# Shaping a minibinder against a Tat pathway signal sequence domain protein

Target, a Tat pathway signal sequence domain protein from Alphaproteobacteria: MRRRTALIGLALGGAALSMPRLVLAKTPEVYANSNNQLFNEGFDPVGYFTDGATVRGDASIATTYRGAIINFASESNRDTFLADPDTYFPRYGGYCAFAMAHNAIAPTVPEAWTIHTDGRLYLNFSLGVRDEWRKDPDGYIALADPNWPGILDR

Starting binder, 63 residues long: SVEEIFEMIYEKIKEGNLTSEEIQDLIYEGLGLEKHDPDLSEEQQKELTELFIKVLAAIQALQ

A model of the two together, with the target as the first chain:
């Protein structure tokens, strides 16, 4: 139950000099732990493609991507990601693909993954939600696509 | 019950400003489940899924 402890990250406050006190609780473009900005609980997004499984990343092999920290299991996986982030980063910012089909933002867990026949990675809230999503992936993608990324602007 | 838990979460959704993590926390706490428990039963997964779907429908309706 860690919330709001990532406030120190606001050390980016240089931007606040010419503006009123920071206003705003925008949904991040990339789903990550709010305390440490760690993407996907530290699991390697390329590992799903190379290993067909969850693969824990190494914090010493990382990159920052759209405000989130991604850990990789190898330098090779990091190089692969950096060469083509769109392919290896999960769709919808790593938020739940089932929820996105319902015009909602929800978190995901690393084990609830699918590489669909379109070659893209999708994550879900839980294994049970993944089972529901997998009943009609193309249908849910078609419902989700119009919502993303505009849903971030609320 | 799932319905009772949903009704409590619904009141919080109407108040607004819940993050996705807070919604997840409410769902798991309401069901008495741990987020990273690898041994959730099939029935527990069904309850989790049912509650999550109800919460999504509520969020969609309130937009």
């Amino acid at each position: 139950m860690r919330r709001r402890t990532a406030l120190i990250g606001l050390a980016l406050g240089g931007a606040a000099l010419s503006m009123p006190r920071l206003v705003l609780a925008k949904t991040p473009e990339v789903y990550a732990n709010s305390n440490n900005q760690l993407f996907n609980e530290g699991f390697d997004p390329v590992g799903y493609f190379t290993d067909g499984a969850t693969v824990r990343g190494d914090a010493s092999i990382a990159t920052t991507y759209r405000g989130a920290i991604i850990n990789f299991a190898s330098e090779s996986n990091r190089d692969t990601f950096l060469a083509d982030p769109d392919t290896y980063f999960p769709r919808y910012g790593g938020y739940c693909a089932f929820a996105m089909a319902h015009n909602a933002i929800a978190p995901t867990v690393p084990e609830a993954w699918t590489i669909h026949t379109d070659g893209r990675l999708y994550l879900n809230f839980s294994l049970g939600v993944r089972d529901e999503w997998r009943k009609d992936p193309d249908g849910y993608i078609a419902l989700a696509d119009p919502n993303w990324p505009g849903i971030l602007d609320r | 019950s799932v319905e009772e838990i949903f009704e409590m979460i619904y009141e919080k959704i109407k108040e607004g400003n819940l993050t996705s993590e807070e919604i997840q926390d409410l769902i798991y706490e309401g069901l008495g489940l741990e987020k990273h428990d690898p041994d959730l039963s099939e029935e527990q997964q069904k309850e989790l899924t049912e509650l999550f779907i109800k919460v999504l429908a509520a969020i969609q309706a309130l937009q």

The site is largely nonpolar. Binder helix 2 lies against target Ile105, Ala106 and Pro107, while helix 3 covers target Phe98, Ala99, His102 and Val129. Both helices close around target Phe125.

All structures and binding changes here are computed, not measured. Each variant is built on and compared with the template, the best design so far.

## The two helices and the nonpolar patch

Replacing binder Glu21 with Ala gives a poorer predicted binder. The glutamate, on helix 2, hydrogen-bonds to the backbone and side chain of target Ser34. Alanine holds no lasting contact and the binder shifts, suggesting that the acid helps position this helix.

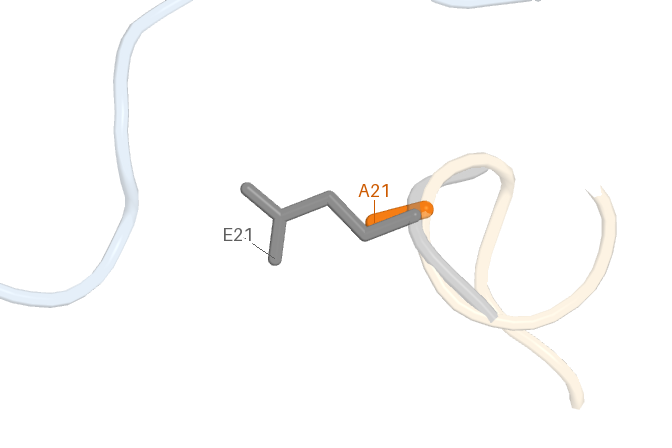
Glu21 to Ala, with the old side chain gray and the new one orange; target residues, blue in other close-ups, are too distant to appear. Throughout, dashed lines are the polar contacts of just the one model drawn; only those that persist from model to model count as bonds in the text.

With Thr49 to Phe, on helix 3, the design is a poorer predicted binder. Threonine rests on target Gly128, whereas the ring reaches target Phe98, Ala99, Phe125 and Val129 in a different binding arrangement. It may be too bulky for the original fit, so touching more of the target brings no benefit.

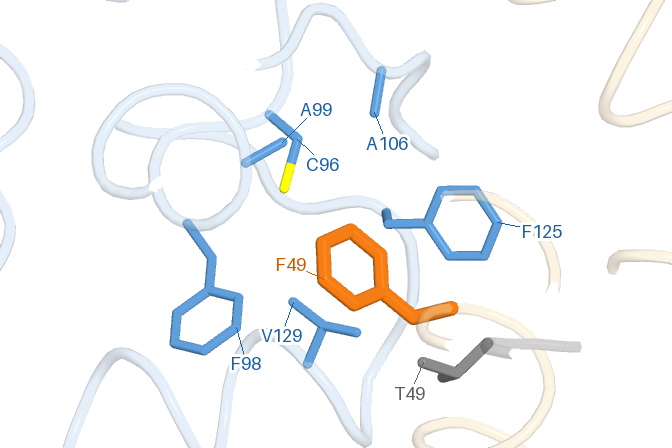
Thr49 to Phe, with target Phe98, Ala99, Phe125 and Val129.

Glu21 to Lys and Glu29 to Gln, both on helix 2, together make a poorer predicted binder. Position 29 has no stable target contact before or after. Lys21 reverses the charge and loses the bonds to target Ser34 as the binder shifts, making it the likelier cause.

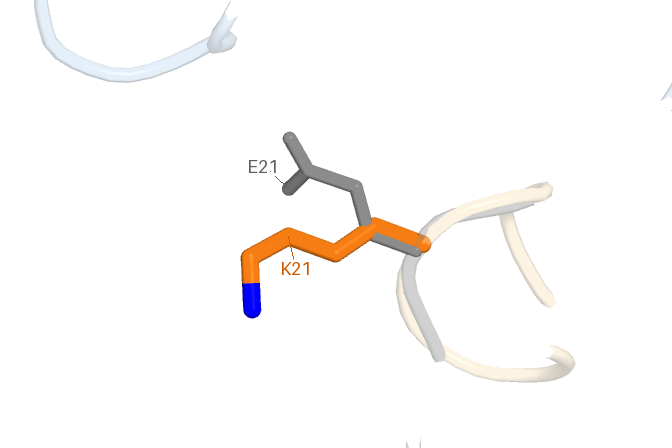
Glu21 to Lys, with no target residue near enough to show.

Glu21 to Val yields a far poorer predicted binder. The bonds to target Ser34 vanish, the binder moves, and its Gln63 loses a hydrogen bond to the backbone of target Asn103. Valine's branched side chain suits helices poorly, which might explain why it costs more than alanine.

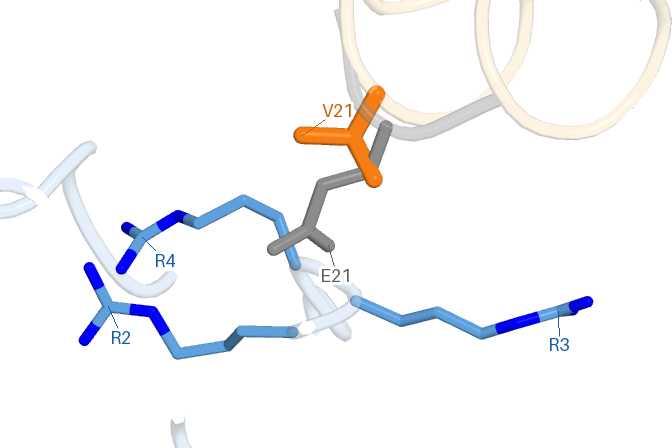
Glu21 to Val, with target Arg2, Arg3 and Arg4.

The variant pairing Phe52 to Tyr with Leu56 to Phe, on helix 3, is a far poorer predicted binder. Tyr52 hydrogen-bonds to the backbone of target Ala99 but trades target Cys96 for Phe98. Position 56 leaves target Phe98, Ala99 and His102 for Ala106 and Pro107. The binder shifts, and its Ser20, Thr49 and Gln60 lose contacts. One or both larger side chains probably crowd the patch.

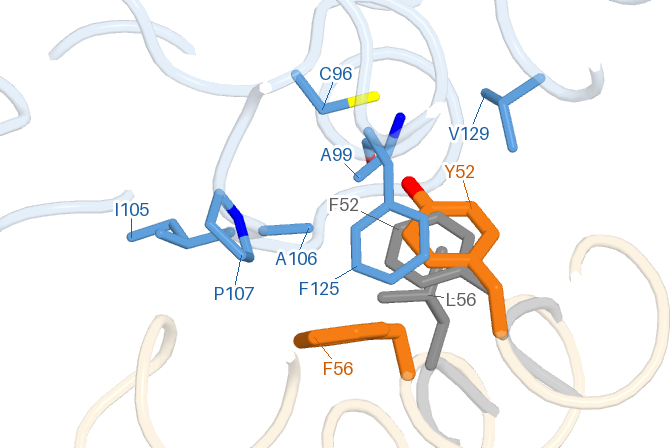
Phe52 to Tyr and Leu56 to Phe, with target Cys96, Ala99, Ala106, Pro107 and Phe125.

Gln60 to Ser, late in helix 3, leaves an about equally good predicted binder, and the template stays. Glutamine leans on target His102, which serine only grazes. Binder Lys35 and His36 gain polar contacts with target Glu41, while binder Thr49 and Gln63 lose contacts. These changes may offset one another.

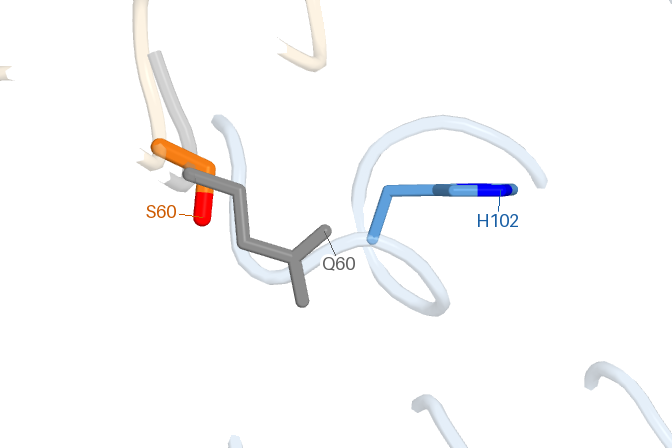
Gln60 to Ser, with target His102.

Combining Leu56 to Phe with Ile59 to Leu produces a far poorer predicted binder. Phe56 again moves to target Ala106 and Pro107, and position 59, also on helix 3, lets go of target Ala104. In the shifted complex, binder Phe52 loses target Cys96. The recurring displacement points to Phe56, although that replacement is not tested alone.

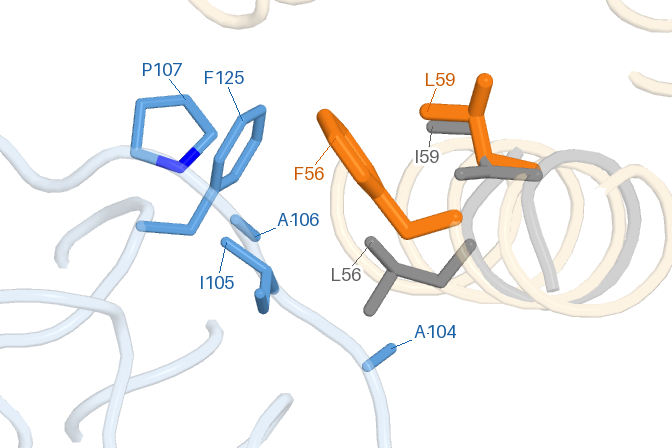
Leu56 to Phe and Ile59 to Leu, with target Ala104, Ala106 and Pro107.

On helix 2, Ser20 to Leu with Gln24 to Leu gives a far poorer predicted binder. Position 20 keeps target Ile105 but loses Ala106, which Leu24 picks up alongside target Pro107 and Phe125. Binder Leu56 loses target His102. These modest rearrangements do not explain so large a drop, and neither leucine can be singled out.

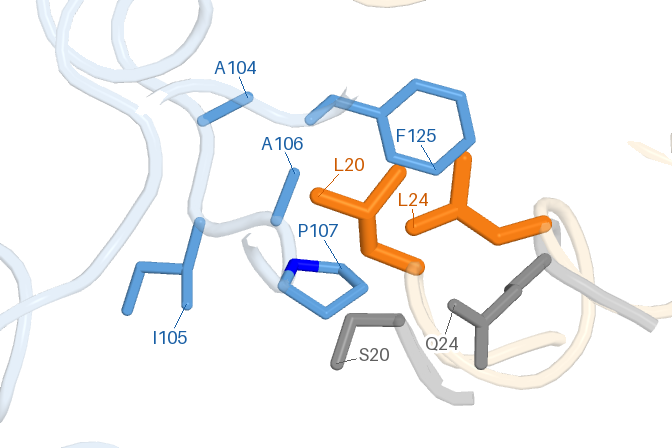
Ser20 to Leu and Gln24 to Leu, with target Ile105, Ala106, Pro107 and Phe125.

Leu48 to Val with Gln60 to Asn, both on helix 3, makes a better predicted binder and becomes the template. The smaller valine still rests on target Phe125, while asparagine only brushes target His102 and Asn103. In the binder's loop, Lys35 gains a salt bridge to target Glu41, and His36 hydrogen-bonds to that acid and meets target Val109. Shorter side chains may let the binder settle better, but similar loop contacts arise in poorer variants, so the cause is uncertain.

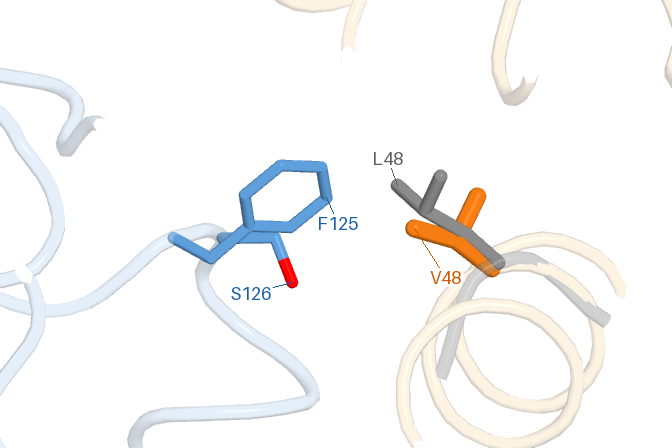
Leu48 to Val, with target Phe125 and Ser126.

Changing Ser20 to Ile results in a better predicted binder, which is carried forward. In the template, serine touches target Ile105, Ala106 and Pro107. Isoleucine keeps these and extends to target Tyr31 and Tyr95, while binder Thr49 gains target Val129. This lone replacement earns the credit, probably by covering nonpolar surface that serine cannot reach.

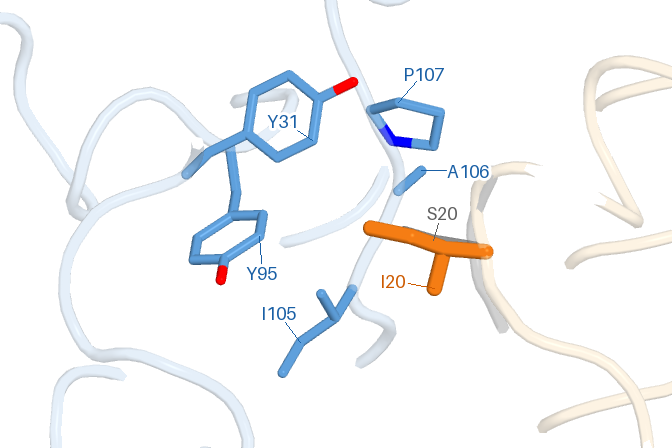
Ser20 to Ile, with target Tyr31, Tyr95, Ile105, Ala106 and Pro107.

## The binder loop facing target Glu41

Lys35 to Arg is a poorer predicted binder than the template. Here the lysine lies against target Val109 without a steady salt bridge. Arginine keeps that contact and pairs with target Glu41, but binder Glu21 loses its bond to the side chain of target Ser34. An attractive local gain may thus carry a cost elsewhere.

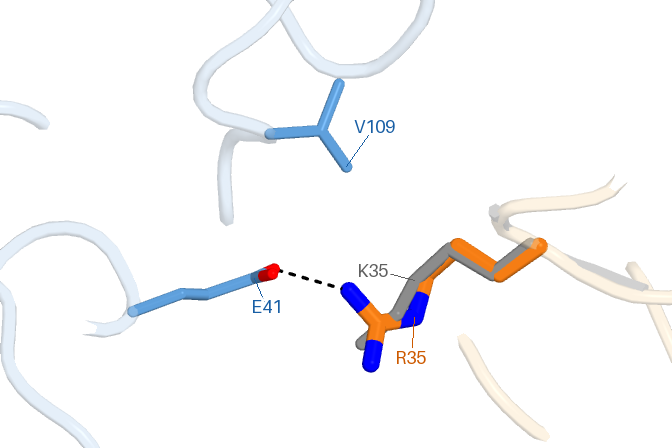
Lys35 to Arg, with target Glu41 and Val109.

Lys35 to Tyr, joined by Gln63 to Leu at the binder's tip, gives a poorer predicted binder. Tyrosine retains target Val109 and hydrogen-bonds to target Glu41, while position 63 exchanges a faint contact with target Asn103 for one with Arg154. Removing a positive charge near the acid, or exposing a leucine, could be responsible; the contacts do not settle it.

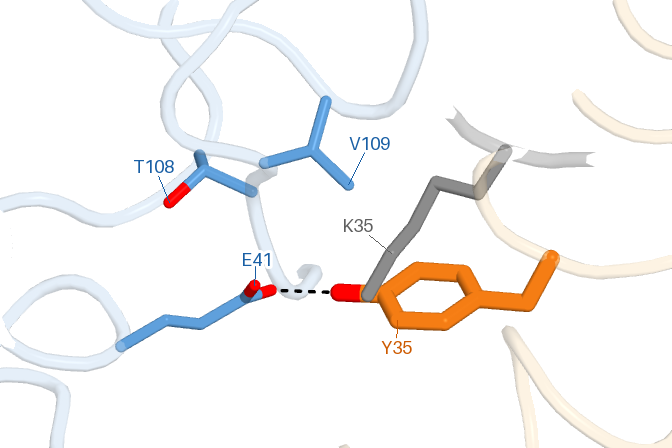
Lys35 to Tyr, with target Glu41, Thr108 and Val109.

## From target Tyr31 across to Phe125

A variant carrying Glu21 to Arg is a poorer predicted binder. The hydrogen bonds to target Ser34 give way to a glancing contact with target Tyr31. As with lysine, a long positive side chain seems a poor substitute for the acid.

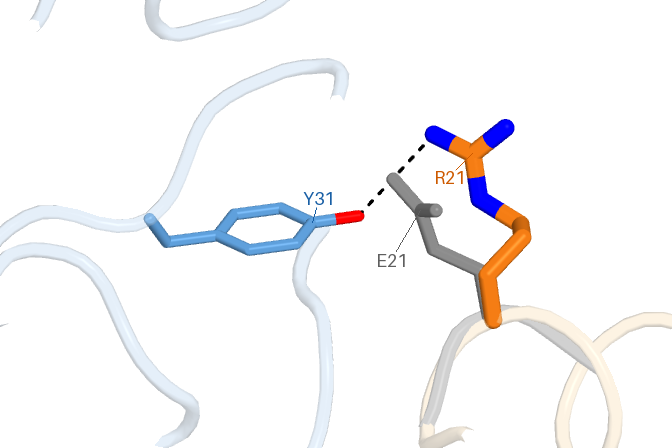
Glu21 to Arg, with target Tyr31.

Glu21 to Asp with Tyr28 to Phe, both on helix 2, yields a better predicted binder and the new template. The shorter acid leaves target Ser34 to lie against target Tyr31 and hydrogen-bond to it. Position 28 sheds its hydroxyl and stays on target Phe125. Either replacement could supply the gain, but keeping an acid at 21 appears to matter more than keeping its original partner.

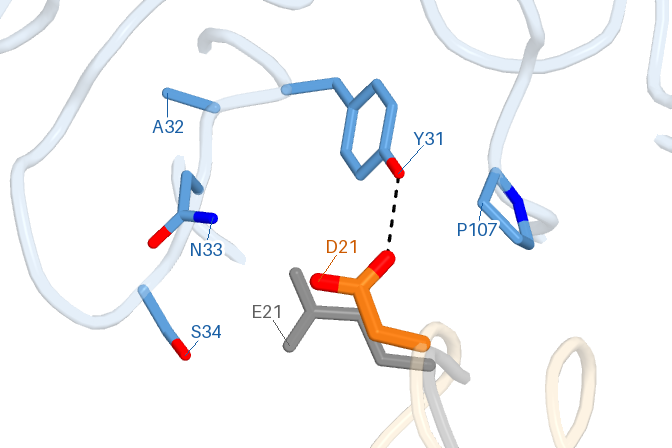
Glu21 to Asp, with target Tyr31, Ser34 and Pro107.

Together, Asp21 to Thr and Gln45 to Ala make a poorer predicted binder. Threonine loses the hydrogen bond to target Tyr31 and only skims it and target Pro107. On helix 3, alanine cannot reproduce glutamine's bond to the backbone of target Gly128. Either polar loss could account for the decline.

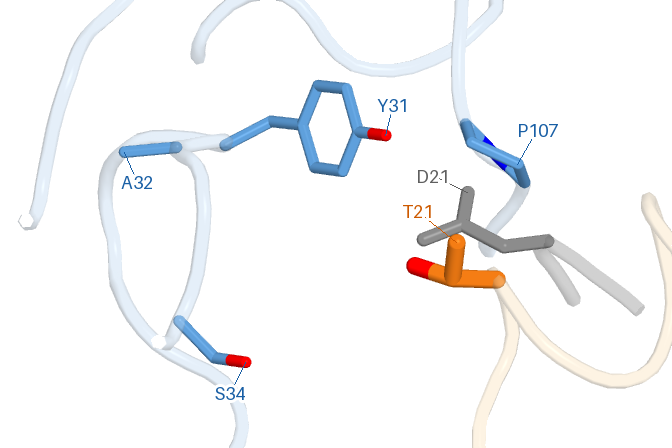
Asp21 to Thr, with target Tyr31, Ser34 and Pro107.

With Lys35 to Glu and Phe52 to Leu, the design is a far poorer predicted binder. In this template Lys35 forms a salt bridge with target Glu41 and touches target Val109. Glutamate loses both, probably repelled by the acid. Leu52 keeps target Phe125 and Val129 but no longer reaches target Cys96 or Ala106, and binder Leu56 loses target Phe98. Charge mismatch and looser packing may both contribute.

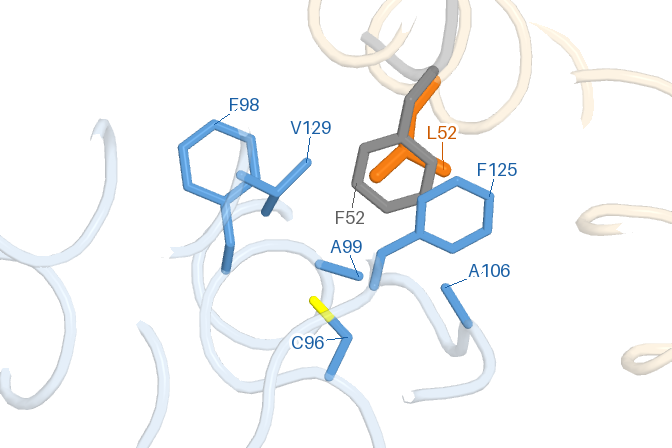
Phe52 to Leu, with target Cys96, Ala106, Phe125 and Val129.

## What the target wants from a binder

The best design carries Ser20 to Ile, Glu21 to Asp, Tyr28 to Phe, Leu48 to Val and Gln60 to Asn. It is a far better predicted binder than the start, and its interface is modelled with confidence.

Final binder: SVEEIFEMIYEKIKEGNLTIDEIQDLIFEGLGLEKHDPDLSEEQQKEVTELFIKVLAAINALQ

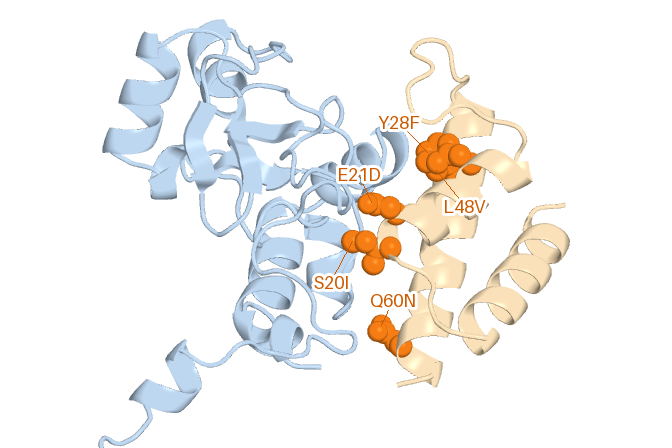
The final complex, with the target pale blue, the binder pale orange and side chains that differ from the start as orange spheres.

The predictions favor a nonpolar center with carefully sized side chains. Binder Gln24, Ile27, Phe28 and Val48 surround target Phe125. Binder Phe52 spans target Cys96, Ala106, Phe125 and Val129, and binder Ile53 and Leu56 cover target Phe98. Isoleucine at binder position 20 extends the packing to target Tyr31 and Tyr95, the only gain traced to a single replacement.

Around that center, they favor an acid at binder position 21, and Lys35 and His36 in the binder loop facing target Glu41. The best design also uses its polar Gln45, Thr49 and Asn60 to hydrogen-bond to the target backbone, though position 60 tolerates serine.

They disfavor neutral or positive residues at binder position 21, phenylalanine at 49 and arginine at 35. On the weaker evidence of paired replacements, they also argue against phenylalanine at 56, tyrosine or leucine at 52, glutamate or tyrosine at 35, and leucines at both 20 and 24.